# Fitting a minibinder to a DUF1642 domain-containing protein

The surface this binder covers is mostly helical. A helix near the target's N-terminus presents greasy side chains among charged ones, while nearby loops and short helices add a mix of polar and nonpolar groups. The binder has 69 residues and lies against this surface with its second helix.

Target sequence: MKNIEYEIAELELKKFFSLVDNDQMYYMPRCVVDKVWHEKLENEEEYKEFCRKYSEAYIQHKENKGEGILPWVPKYENKFGKLSPAWFTNEEGNVNTEIYDKYIKEGDIRVEWDCAPISTTD

Starting binder: QNESEIDELRRKISILTPMLKRLEILREEAKKKGSPYAKIVDEMYEIVKDLLLEYMSELMYLSARLKNQ

Modelled complex:
Amino acid sequence: MKNIEYEIAELELKKFFSLVDNDQMYYMPRCVVDKVWHEKLENEEEYKEFCRKYSEAYIQHKENKGEGILPWVPKYENKFGKLSPAWFTNEEGNVNTEIYDKYIKEGDIRVEWDCAPISTTD
Amino acid sequence: QNESEIDELRRKISILTPMLKRLEILREEAKKKGSPYAKIVDEMYEIVKDLLLEYMSELMYLSARLKNQ
């Protein structure tokens, strides 16, 4: 049975895929959303269908390590509003409430990422 | 209190979850039939999905705060 964490992370992944384009870098922070992305990559047929349903193109998963401010968050906020706590929840399910509270209070987040999408349409 | 808010969120989620599942079915049926209501059903689906996501996210956060206290 899927837990509520997984359901949130999956919905957030769908939203993230709808934003991805070639105009900026869509760094994926180390969180449960990224965990669900990796899990979907395990079955190529299901992953292709997920991409067809929720993004403009097939999204390749590429290693891209770094830290800093996520440049895509303004685009996300314009379309959807504030980020869910899922973006601040590690792969073990622990929410980083300090960073989440700072995000809500100040608007900027500083996170680490290991991955970024690559769209095949370009 | 956070516990009272958590209970209220659980109640809202329990109502909206089956509603979303039914809307998903109706959405697919309306699309297959070419129903004039397909657009309205799609809009209702998106609204309920957004609400459910919001309540689940709040529950996740409040649960984490309670655990940390």

All structures and effects on binding here are computed, reflecting how a structure prediction model judges the interface rather than any measurement. Each candidate is made from the current lead, the best design so far, and compared with it. Changes are always to the binder, in its second helix unless stated otherwise.

## 1. Position 57

What does S57Y do to the starting design?

Prediction: It ranks lower. The binder's Ser57 hydrogen-bonds to the target's Ser84 and rests against Pro85. With tyrosine, the model cannot place the binder reliably, which suggests too little room for a ring.

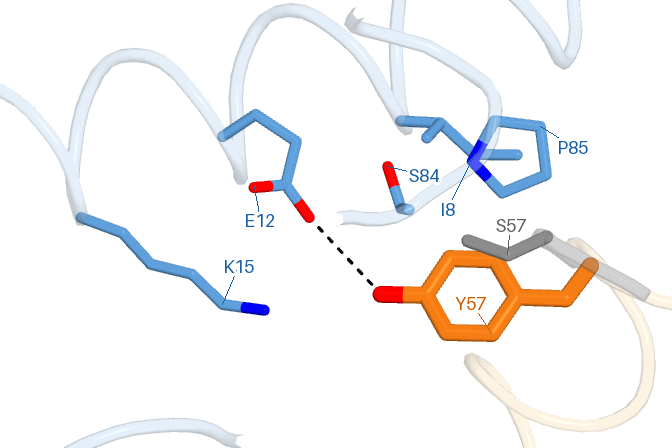
S57Y near the target's Ile8, Ser84 and Pro85, with the old side chain gray, the new one orange and target residues blue. Dashes in these pictures mark polar contacts in a single prediction; the text follows the consensus of the predictions, so the two can differ.

## 2. Positions 53, 57 and 61

How do L53Y, S57R and Y61F fare together?

Prediction: The set is damaging. Leu53 normally touches the target's Ile8, Leu11 and Lys15, while Tyr61 hydrogen-bonds to its Asp101. Bulkier residues at 53 and 57 and the missing hydroxyl at 61 could each explain why the docking becomes uncertain.

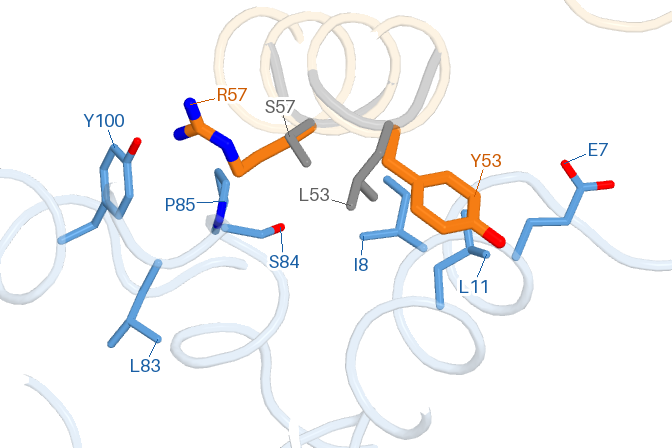
L53Y and S57R, overlaid on the earlier pose, near the target's Ile8, Leu11, Ser84 and Pro85.

## 3. Position 58

What follows from E58M?

Prediction: A large gain, making this the current lead. Glu58 has no lasting contact, whereas methionine lies against the target's Pro85, whose nonpolar ring probably suits an uncharged partner. The binder also shifts: its Lys49 leaves the target's Leu11 for a salt bridge with Glu7, Asp50 meets Leu11, and Leu53 trades Lys15 for Glu7.

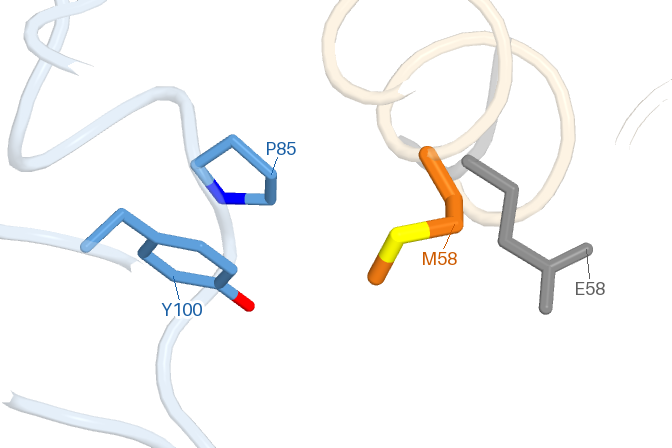
E58M beside the target's Pro85 and Tyr100.

## 4. Positions 49, 53 and 61

What about K49A, L53M and Y61A?

Prediction: The candidate is far less likely to bind, by the model, and has no dependable placement. The alanines remove Lys49's salt bridge and the ring of Tyr61, which covers the target's Pro85, Thr97 and Tyr100. Methionine also reshapes the contact with Ile8 and Leu11, so no single change can be blamed.

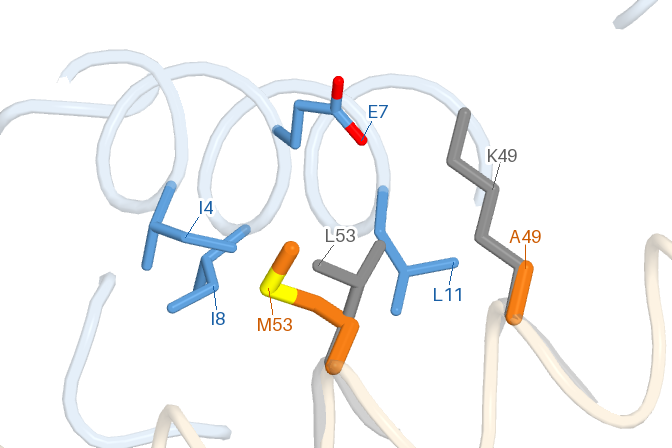
L53M and K49A, overlaid on the earlier pose, near the target's Ile4, Glu7, Ile8 and Leu11.

## 5. Position 49

Does K49R make a difference?

Prediction: It is tolerated, with essentially unchanged rank, and the lead stays. Arginine loses the salt bridge to the target's Glu7 and approaches the similarly charged Lys14. A new bridge from the binder's Glu46 to the target's Lys53 may compensate.

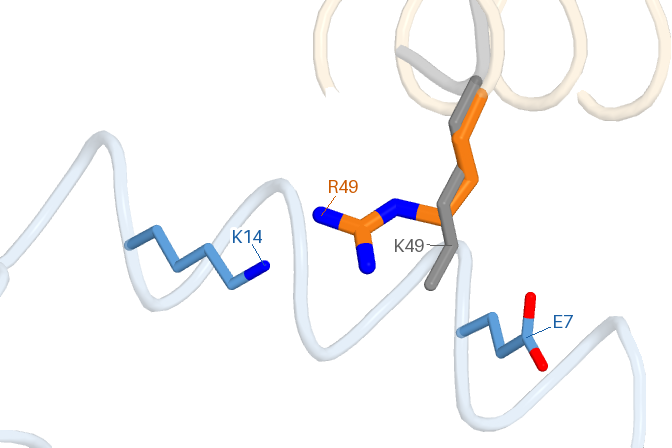
K49R with the target's Glu7 and Lys14.

## 6. Position 17

What happens with T17A, in the first helix?

Prediction: The rank is about the same, and the change is not kept. Neither threonine nor alanine keeps in contact with the target, which probably explains the indifference.

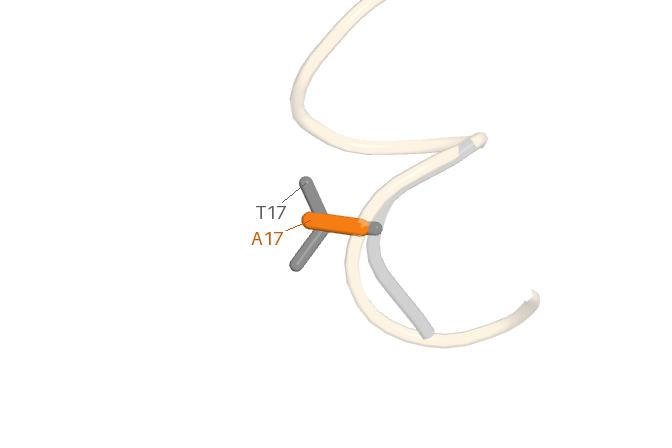
T17A, with no target residue close enough to draw.

## 7. Positions 53, 56 and 57

How does the interface respond to L53K, M56Y and S57D?

Prediction: A large loss. In the lead, these three binder residues together cover the target's Ile4, Ile8 and Leu11. Two charges and a bulky ring plausibly disrupt that greasy patch, and the model no longer settles on an arrangement.

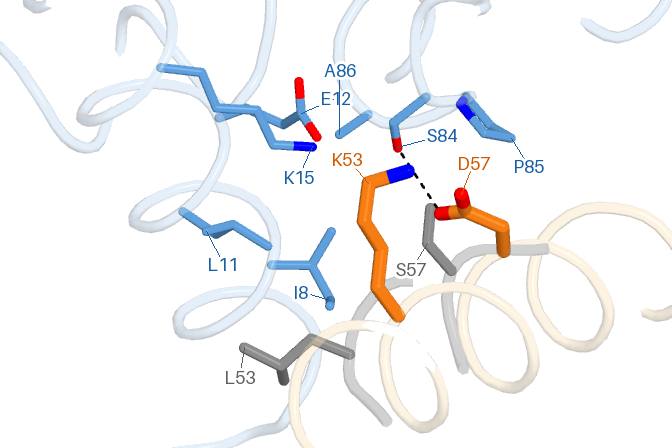
L53K and S57D near the target's Ile8, Leu11, Ser84 and Pro85.

## 8. Positions 53 and 60

Where do L53V and M60Q leave the design?

Prediction: It ranks lower. Valine still reaches the target's Glu7, Ile8 and Leu11 but swaps Ile4 for Met1; glutamine, like Met60, only grazes the surface. Salt bridges form to the target's Lys14 and Lys53, but Met58 leaves Pro85, and Tyr61 and Asn68 leave Thr97. The new charge pairs apparently do not repay those losses.

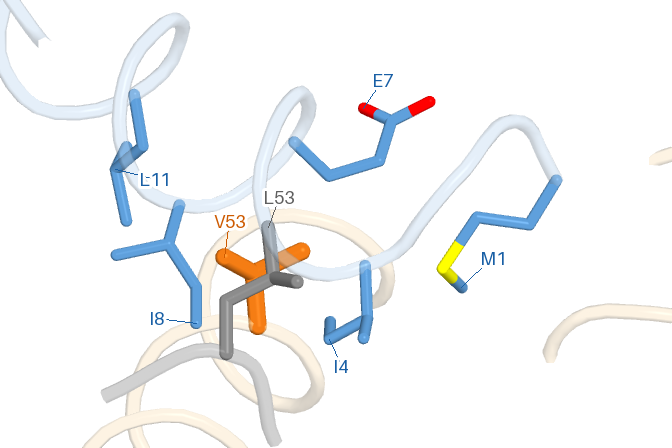
L53V among the target's Met1, Ile4, Glu7, Ile8 and Leu11.

## 9. Position 64

What is the effect of A64S?

Prediction: Predicted affinity decreases. Ala64 brushes the target's Thr97, while serine makes no consistent contact. Tyr61 picks up the target's Val95, but Asn68 loses its hydrogen bond to Thr97, which may be the cost.

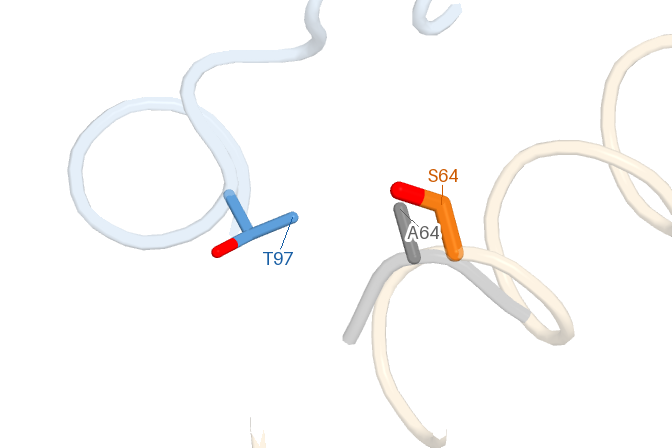
A64S beside the target's Thr97.

## 10. Positions 54, 58 and 65

What comes of E54Q, M58S and R65L?

Prediction: The trio is severely damaging, leaving the binder's position unresolved. In the lead, Glu54 pairs with the target's Lys15, Arg65 pairs with Asp101, and Met58 covers Pro85. The replacements can form neither salt bridge, and serine offers little nonpolar surface, so several causes are possible.

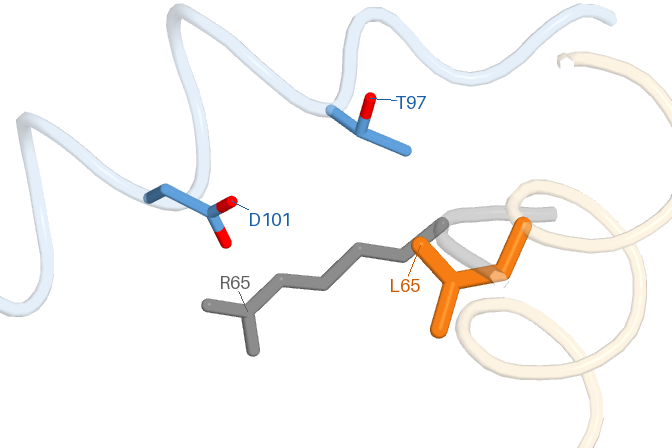
R65L near the target's Thr97 and Asp101.

## 11. Position 65

And R65A alone?

Prediction: The binder is less likely to bind, by the model. Arginine lies along the target's Thr97 and forms a salt bridge with Asp101; alanine only skims Thr97. This single change suggests that arginine's reach and charge are useful here.

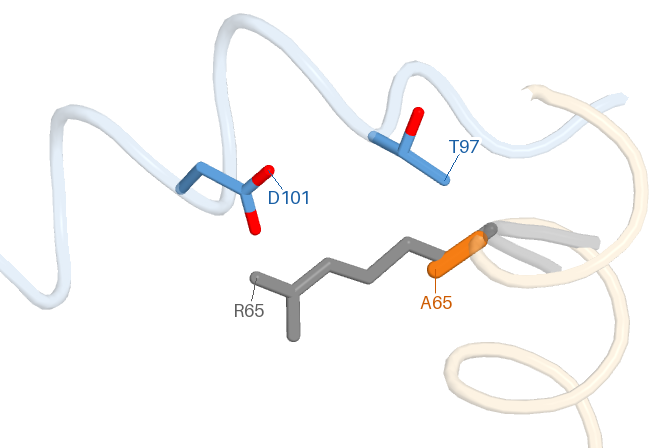
R65A with the target's Thr97 and Asp101.

## 12. Positions 57 and 64

How does S57A combine with A64S?

Prediction: The pair is advantageous and becomes the current lead. Ala57 gives up the hydrogen bond to the target's Ser84 but stays against Ile8, while Ser64 lightly touches Val95 and Thr97. Since A64S alone is a predicted loss, the benefit points to S57A. A small nonpolar group may suit this tight spot better than a hydroxyl.

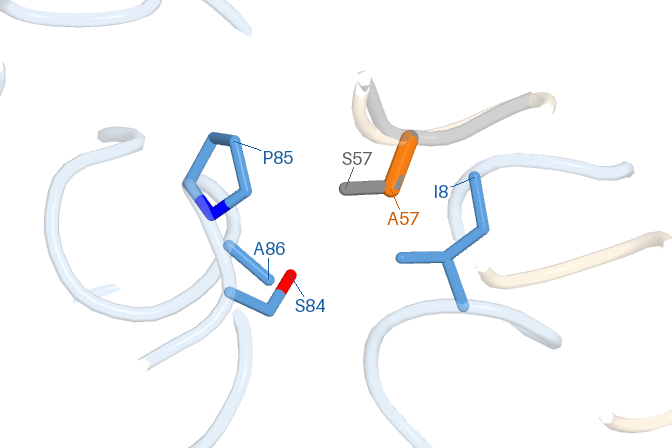
S57A near the target's Ile8, Ser84, Pro85 and Ala86.

## 13. Positions 49, 50 and 60

What do K49R, D50S and M60I bring?

Prediction: Predicted affinity increases, and all three enter the current lead. Here Arg49 keeps the salt bridge to the target's Glu7, though it sits near Lys14. Ser50 touches Leu11 as aspartate did, and Ile60 adds a glancing contact with Val95 to that with Ile8. Removing a charge beside Leu11 may help, but these similar contacts do not single out a cause.

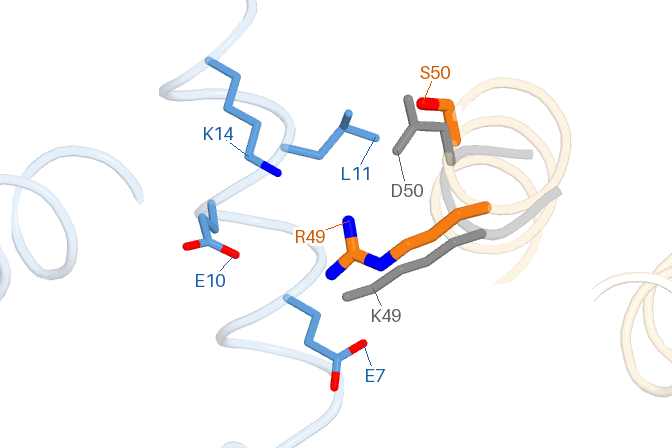
K49R and D50S near the target's Glu7, Glu10, Leu11 and Lys14.

## 14. Positions 53, 58 and 68

How are L53F, M58V and N68H received?

Prediction: The candidate ranks far lower, with no trustworthy docking. Phenylalanine may crowd the target's Ile8 and Leu11, valine may fall short of Pro85, and histidine may not reproduce Asn68's hydrogen bond to Thr97. Their effects cannot be separated.

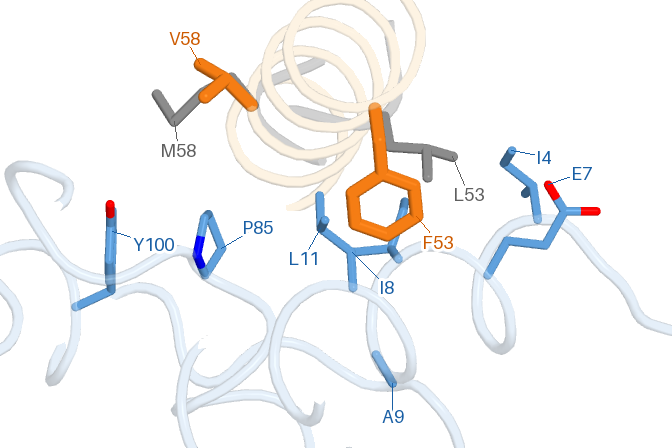
L53F and M58V, overlaid on the earlier pose, near the target's Ile8, Leu11, Pro85 and Tyr100.

## 15. Positions 54, 60 and 65

What results from E54K, I60L and R65H?

Prediction: A large loss, and the model is unsure where the binder sits. Lysine puts a positive charge where Glu54 pairs with the target's Lys15, and histidine is a shorter, mostly neutral substitute for Arg65 opposite Asp101. These seem likelier causes than the mild swap at 60, though none is tested alone.

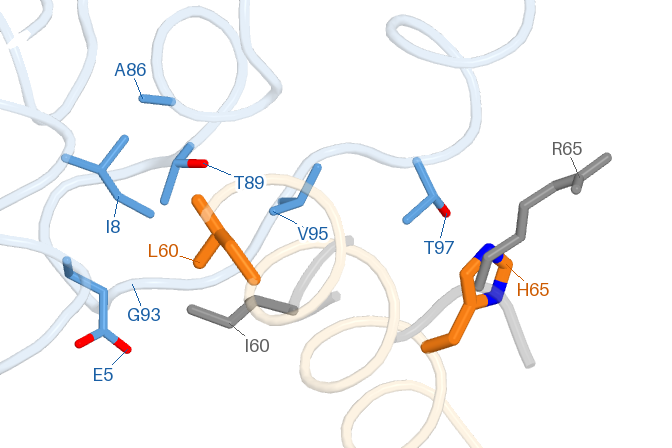
I60L and R65H near the target's Ile8, Val95 and Thr97.

## 16. Position 53

What does L53K do by itself?

Prediction: Predicted affinity decreases sharply. Leu53 nestles against the target's Glu7, Ile8 and Leu11; with lysine, no clear binding arrangement emerges. Even with Glu7 nearby, a charge seems a poor substitute for leucine's nonpolar fit.

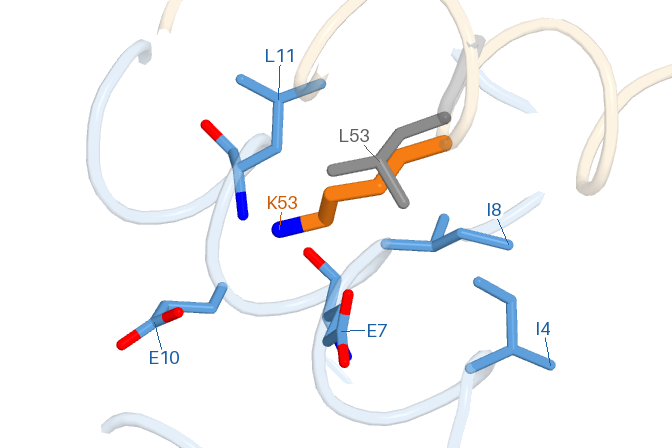
L53K, overlaid on the earlier pose, near the target's Glu7, Ile8 and Leu11.

## What this target wants

The best design is candidate 13, carrying K49R, D50S, S57A, E58M, M60I and A64S. It ranks far higher than the start, and its interface is modelled with confidence.

Final binder: QNESEIDELRRKISILTPMLKRLEILREEAKKKGSPYAKIVDEMYEIVRSLLLEYMAMLIYLSSRLKNQ

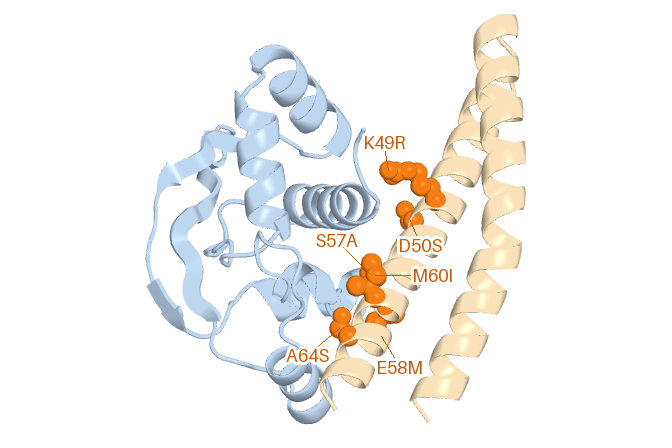
The final complex, with the target pale blue, the binder pale orange and side chains that differ from the start as orange spheres.

The predictions favor a nonpolar center on the binder's second helix: leucine at 53 against the target's Ile8 and Leu11, a small alanine at 57 beside Ile8, and methionine at 58 on Pro85. Met56 covers the target's Ile4, and Tyr61 spans Pro85, Thr97 and Tyr100 while hydrogen-bonding to Asp101, though neither is tested alone.

Around that center, the favored design matches charges: lysine or arginine at 49 for the target's Glu7, glutamate at 54 for Lys15, and arginine at 65 for Asp101. The binder's Asn68 adds a hydrogen bond to Thr97.

The clearest things to avoid, by the model, are lysine at 53, a bulky ring at 57 and trimming Arg65 to alanine. Sets of changes that pull Met58 off the target's Pro85 or strip several outer salt bridges also rank lower.